The target was a conserved protein of the DIM6/NTAB family: MNKKKLNYTDCADVVTKSLRRGAFLTTKNGDKVNSMVIGWGHIGRVWELPVFIAYVRDSRYTREMLDANPEFTVNVPVNGYERNAFAICGARSGRDMDKIEAAGLTLVEPEVVSVPGIKEYPLTLECRVLYREEQDASRLPESIRSKFYSVENDDHIAYYGEIVAAYMIED

The starting nanobody, numbered sequentially along its chain, was: QVQLVESGGGLVQAGGSLRLSCAASGIDFIFYTMAWYRQDPGKQRALVARITDEGRIKYDDSVKGRFTISRDNAKNTVHLQMNSLKPEDTAVYYCNARDIITEAFYWGQGTQVTVSS

Predicted complex (target, then binder):
């Protein structure tokens, strides 16, 4: 298994485009690994560092895992989608099941962080959280607030992850 | 485009039952978490019950044991069986779909449930 190193600027357009269909956000706490589907994110530069900003609702299991171990990986589908894996990882809580096994995903050892990547979604960003910020949905225009935050008091937390490794998993 | 249409609301005496139905169109149902919310006059919409594409269910504590949510992915329908109704259950009930990727909420127009004492 090969890992072809990338500069984050060389994959920023692919990452951004792929978020419209979804990507995997993976976290680890002890021996427990969890992946969720994300459709939101920012890739860019702040504090003179390459950063991916992940958005995770307060109620998600991933939020608890990031608070305990502030590292994550992002895996982007460049070879297509597997609809059942997206449905399992997007709709189900990792608190209640091993989503990795249920989705048939293959974990790949990381290069820098403690969190594995996903072989089937080969464009990989390994991230270490620098900063987290709770969104205040009450400050959003009503058209956005009513669409994403209407009733559950379940705002997103923005996790600013320094991209400490970027690569394509190859075989 | 996503469309959600509720039916089955009405007036019922306390202790009675109603079955709400929601027909969804314009979506691939397996990519949506479906739910029922209700809204009391002057209040925000509150979760009543939620069901994932594979049937994982959450109920608000006030309805647990009395209400049952179900979904039929082949027919793109979700139902709420409401038993042992109380006057406190009087509200407008809304069908809700949450896109699991974009996290956007889509809402039906609502159906009135009135429980007389």
């Amino acid at each position: 298994m090969n890992k072809k190193k990338l500069n984050y600027t060389d994959c920023a357009d692919v990452v951004t485009k792929s978020l419209r269909r979804g990507a995997f956000l993976t976290t680890k706490n002890g021996d427990k690994v969890n992946s969720m589907v994300i459709g939101w994110g920012h890739i860019g530069r702040v504090w003179e560092l390459p950063v991916f900003i992940a958005y995770v609702r307060d109620s998600r299991y991933t939020r608890e895992m990031l608070d305990a171990n502030p590292e994550f990986t992002v895996n982007v589908p460049v070879n297509g989608y597997e609809r059942n894996a997206f449905a399992i990882c997007g709709a189900r809580s990792g608190r209640d099941m091993d989503k990795i096994e249920a989705a048939g995903l293959t974990l790949v050892e990381p290069e820098v962080v403690s969190v594995p990547g996903i072989k089937e979604y080969p464009l990989t960003l390994e991230c270490r959280v620098l900063y987290r910020e709770e969104q205040d949905a009450s400050r959003l225009p009503e058209s956005i607030r009513s669409k994403f935050y209407s009733v559950e008091n379940d705002d997103h937390i923005a996790y600013y992850g320094e991209i400490v490794a970027a690569y394509m998993i190859e075989d | 485009q996503v469309q959600l249409v509720e039916s089955g609301g009405g007036l019922v005496q306390a202790g009675g039952s109603l079955r709400l139905s929601c027909a969804a169109s314009g979506i691939d149902f397996i990519f949506y978490t479906m739910a029922w919310y209700r809204q009391d006059p002057g209040k925000q919409r509150a979760l009543v019950a939620r069901i994932t594409d594979e049937g994982r269910i959450k109920y608000d504590d006030s309805v647990k044991g009395r209400f049952t949510i179900s979904r039929d992915n082949a027919k793109n329908t979700v139902h709420l069986q409401m038993n042992s109704l109380k006057p406190e259950d009087t509200a407008v009930y809304y069908c809700n779909a949450r896109d699991i990727i974009t996290e956007a909420f889509y809402w039906g127009q609502g159906t009135q449930v009135t429980v007389s004492s």

Nothing here was measured; every structure and binding effect is a computational prediction.

## Round 1: Arg50Asn/Ala104Pro

Arg50Asn/Ala104Pro was predicted to be unfavorable for binding. It removed a positive charge from the binder's CDR2 and put a rigid proline into CDR3. Neither the starting design nor the mutant could be placed reliably on the target, so contacts offered no explanation. The starting design remained our incumbent, the best so far.

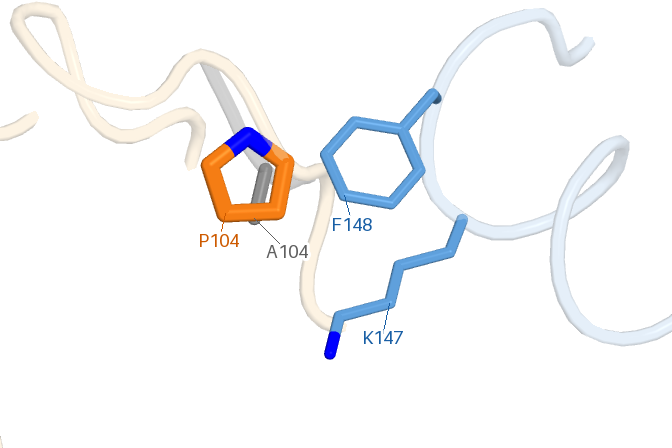
Ala104Pro beside target Lys147 and Phe148, with the old side chain gray, the new one orange and target residues blue. These views use one predicted model apiece and draw its polar contacts as dashes; the text goes by what most predictions agree on, which may be fewer bonds.

## Round 2: Thr52Ile

Next came Thr52Ile, in CDR2. The verdict: a large predicted gain. The nanobody now had a well-defined position, with its Ile52 resting against target Ala91 and Arg92. Trading a hydroxyl for more hydrocarbon plausibly suited the alanine's methyl group and the arginine's aliphatic stem. This design became the incumbent.

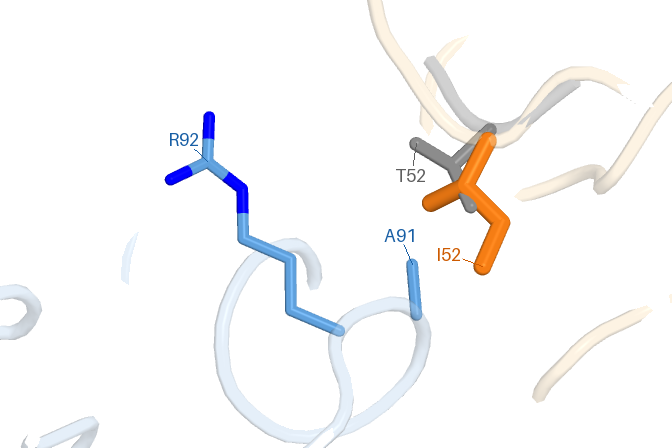
Thr52Ile with target Ala91 and Arg92.

## Round 3: Asp53Tyr/Phe105His

When Asp53Tyr/Phe105His was applied, predicted binding went up. Binder Asp53 had formed a salt bridge with target Arg92. Tyr53 found no lasting partner, but neighboring Glu54 took over the bridge.

In CDR3, His105 kept the backbone hydrogen bond to target Lys147 and the contact with Val151, gave up Phe148, and hydrogen-bonded to Glu152, something a phenylalanine ring cannot do. Either mutation could have supplied the benefit, and both were carried forward.

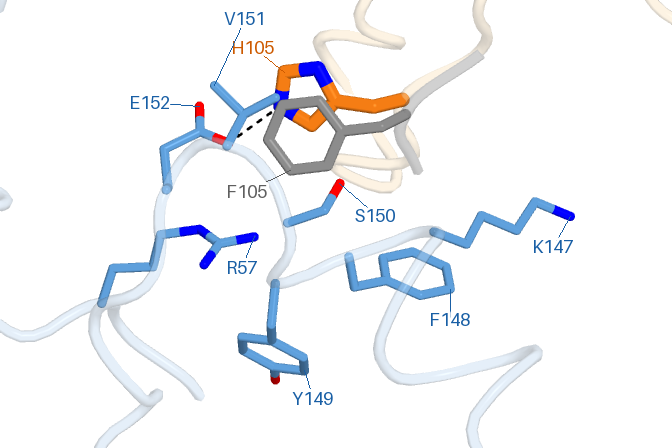
Phe105His with target Lys147, Phe148, Val151 and Glu152.

## Round 4: Asp28Leu/Arg56Gly

Asp28Leu/Arg56Gly was computed to be unfavorable, and the incumbent stayed. Binder Asp28 had paired with target Arg83, and binder Arg56 with target Asp96 and Asp98. Neither replacement held a contact, and binder Glu54 also lost its bridge to target Arg92. The missing charge pairs probably outweighed any relief from removing a positive charge beside that arginine.

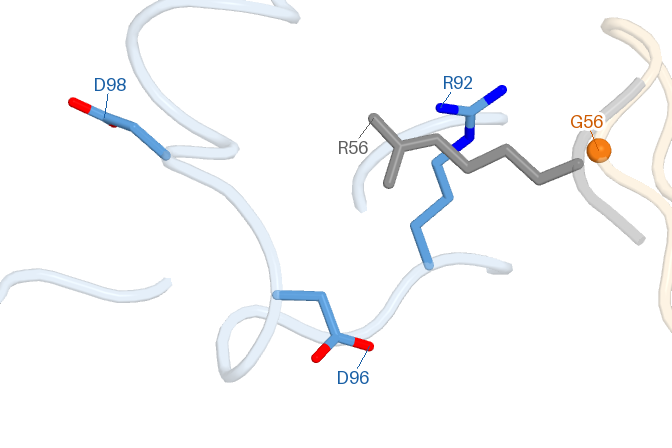
Arg56Gly with target Arg92, Asp96 and Asp98.

## Round 5: Phe31Asp/Ala104Leu

For Phe31Asp/Ala104Leu, the verdict was a large predicted loss. In the incumbent, Phe31 lay against target Tyr81 and Arg83, and Ala104 against target Lys147 and Phe148. The mutant no longer had a reliable placement at all. A charge at a packing position in CDR1, extra bulk in CDR3, or both could have been responsible.

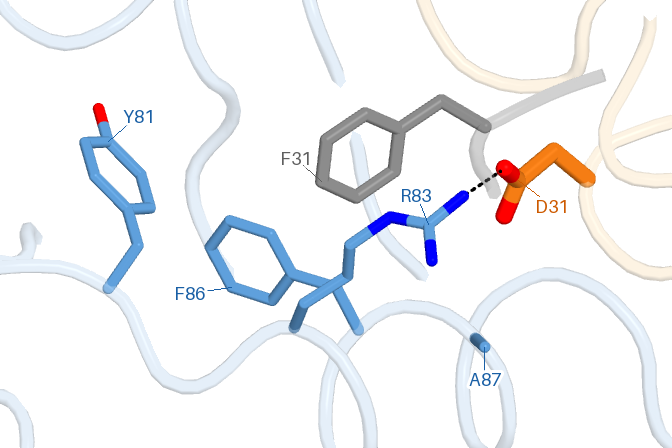
Phe31Asp with target Tyr81, Arg83, Phe86 and Ala87.

## Round 6: Ile30Gly/Ile100Val

With Ile30Gly/Ile100Val in place, modelled binding went down. Binder Ile30 had covered target Arg83 and Ala87, while binder Ile100 met target Ala87, Gly90 and Ala91. Both smaller replacements only grazed the target. Alanines and glycines leave a helix face low, so the binder presumably needed side chains long enough to reach it.

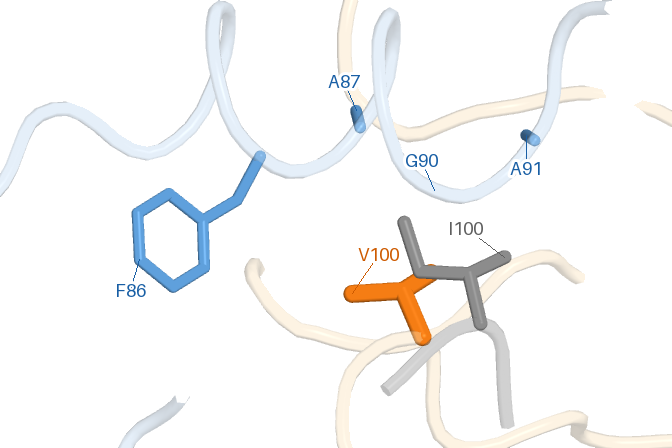
Ile100Val with target Phe86, Ala87, Gly90 and Ala91.

## Round 7: Asp28Trp/Glu103Gln

Asp28Trp/Glu103Gln was strongly unfavorable in the prediction. Binder Trp28 merely brushed target Tyr81, where the aspartate had bridged to Arg83. Binder Glu103 had formed salt bridges with target Arg57 and Arg60 and a hydrogen bond with His156; glutamine engaged only Arg57, through packing and a hydrogen bond. The target's arginines seemed to want acidic partners, though the two losses could not be separated.

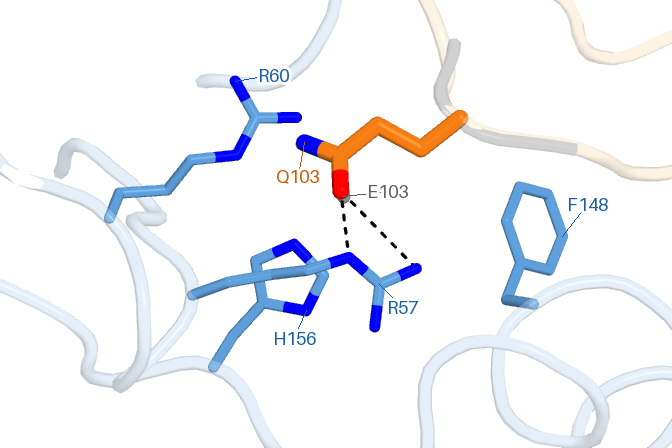
Glu103Gln with target Arg57, Arg60 and His156.

## Round 8: Ile30Leu/Glu103Asn

Then came Ile30Leu/Glu103Asn. The verdict: a predicted loss. Binder Leu30 touched target Arg83 and Ala87, just as isoleucine had. Binder Asn103 leaned on target Arg57 and hydrogen-bonded to Arg60, but a neutral amide cannot make salt bridges. That made the missing charge the likelier cause, although contacts also changed elsewhere.

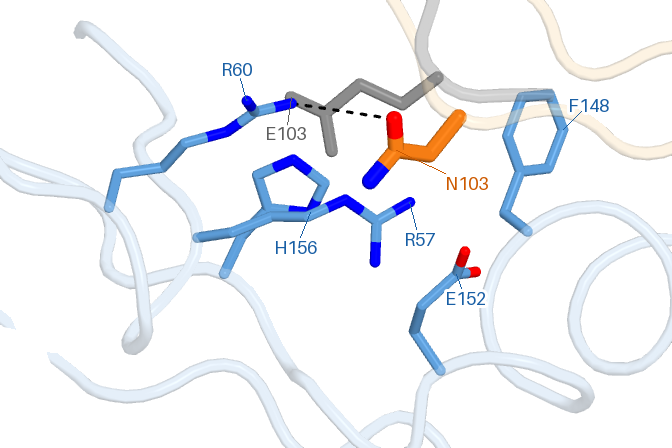
Glu103Asn with target Arg57, Arg60, Glu152 and His156.

## Round 9: Ala104Glu

When Ala104Glu was applied alone, predicted binding fell sharply. Yet the new glutamate still lay against target Lys147 and Phe148, and even added a salt bridge to the lysine. Elsewhere, binder Ile30 lost target Ala87, and binder Arg56 lost its bridge to target Asp98. The local contacts did not explain the fall; perhaps this spot had little room for anything beyond a methyl group.

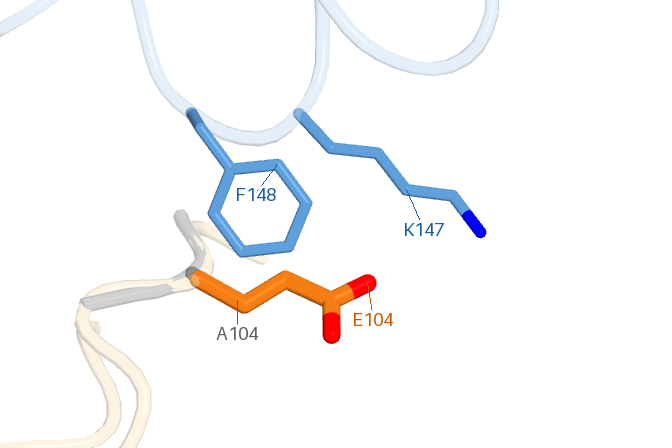
Ala104Glu with target Lys147 and Phe148.

## Round 10: Arg98Gln/Ile101Val

Arg98Gln/Ile101Val was roughly neutral for predicted binding and was not kept. Binder Arg98 had bridged to target Glu152 while sitting near the like-charged Arg60. Glutamine gave up both the attraction and the repulsion, which may have cancelled out. Binder Val101 retained the backbone hydrogen bond to target Gly39 and the contact with Arg21, though not Val37.

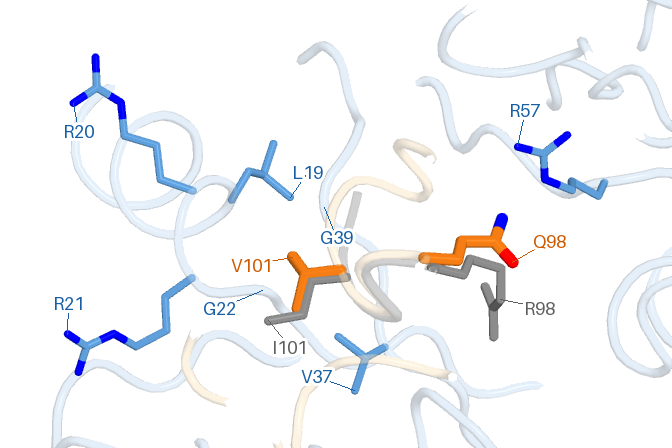
Arg98Gln/Ile101Val with target Arg21, Val37, Gly39 and Arg57.

## Round 11: Ile101Val

For Ile101Val by itself, the computed verdict was neutral, so the incumbent stood. Valine preserved the packing against target Arg21 and Val37 and the backbone bond with Gly39. Both side chains are branched and hydrophobic, and isoleucine's extra carbon apparently added little.

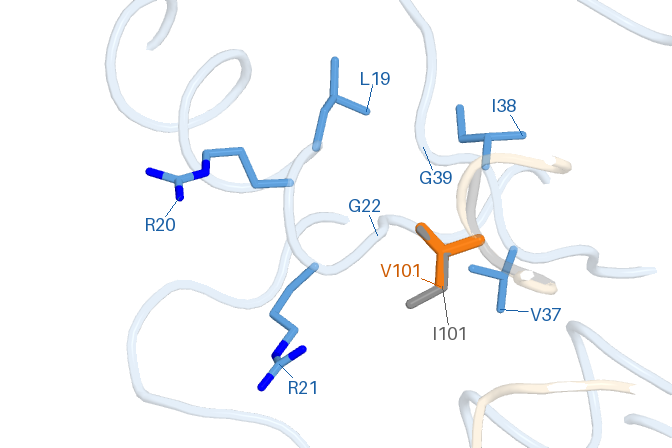
Ile101Val with target Arg21, Val37 and Gly39.

## Round 12: Phe31Leu

With Phe31Leu, expected binding stayed about flat, and the incumbent held. The side chain switched from target Tyr81 and Arg83 to the hydrophobic Phe86 and Ala87. Binder Ile52 and Tyr53 gained packing, while binder Arg56 lost its bridges to target Asp96 and Asp98. It looked like an even trade.

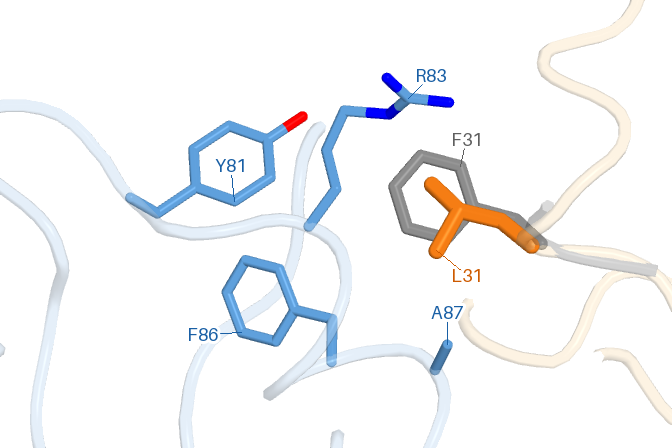
Phe31Leu with target Tyr81, Arg83, Phe86 and Ala87.

## Round 13: Ile30Gly/Ala104Ile

Ile30Gly/Ala104Ile was predicted to be highly unfavorable. Binder Gly30 scarcely reached target Ala87, binder Ile104 kept target Phe148 but lost Lys147, and the nanobody shifted on the target. This fitted the idea of limited room at position 104, although the glycine may have shared the blame.

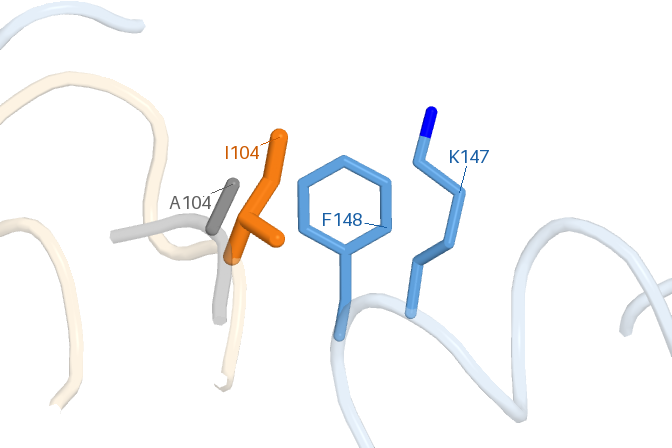
Ala104Ile with target Lys147 and Phe148.

## Round 14: Phe31Leu/Glu54Asp

Next was Phe31Leu/Glu54Asp. The verdict: a predicted gain, and a new incumbent carrying both. Binder Leu31 again met target Phe86 and Ala87. The shorter Asp54 kept the salt bridge to target Arg92 without lying against it, and binder Tyr53 now reached target Ile88 as well as Ala87.

Remember that Phe31Leu alone had been neutral. That pointed to Glu54Asp, at least alongside Leu31, perhaps because a shorter acid let CDR2 settle closer to the helix.

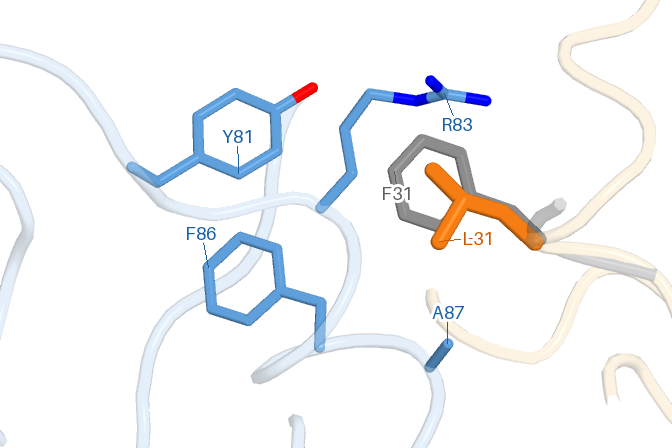
Phe31Leu among target Tyr81, Arg83, Phe86 and Ala87.

## Round 15: Ile30Phe

When Ile30Phe was applied, predicted binding hardly moved. The larger ring added target Ala87 to the existing Arg83 contact, but binder Ile52 lost its hold on target Ala91 and Arg92. One change seemingly offset the other, and the mutation was not kept.

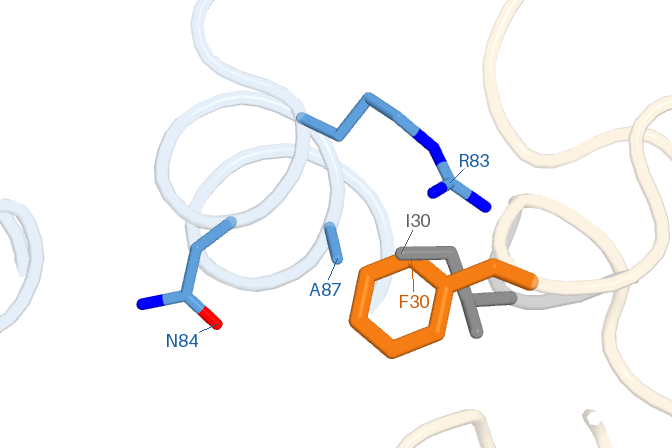
Ile30Phe with target Arg83, Asn84 and Ala87.

## What the target wanted

The best design overall carried Phe31Leu/Thr52Ile/Asp53Tyr/Glu54Asp/Phe105His and was predicted to bind far better than the start: QVQLVESGGGLVQAGGSLRLSCAASGIDFILYTMAWYRQDPGKQRALVARIIYDGRIKYDDSVKGRFTISRDNAKNTVHLQMNSLKPEDTAVYYCNARDIITEAHYWGQGTQVTVSS

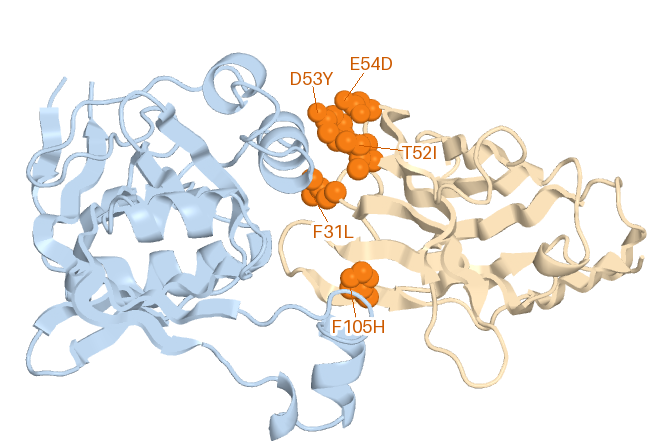
The final complex, with the target pale blue, the binder pale orange and the mutated side chains as orange spheres.

So what should we take away? Along the target's surface from Arg83 to Arg92, the predictions favored hydrophobic binder side chains at 30, 31, 52 and 100, joined by Tyr53, with Ile52 the clearest single gain. They also favored acids facing the target's arginines: binder Asp28 for Arg83, the short Asp54 for Arg92, and Glu103 for Arg57 and Arg60.

In CDR3, they accepted isoleucine or valine at 101, with its backbone bonded to target Gly39. They preferred a small alanine at 104, and the favored design used His105 to engage target Lys147 and Glu152.

The changes to avoid, by these predictions, were enlarging binder position 104, neutralizing the acids at 28 and 103, putting a charge at 31, and trimming 30, 56 or 100. Most of those warnings came from paired mutations. The exception was Ala104Glu, where predicted binding fell sharply despite a new salt bridge.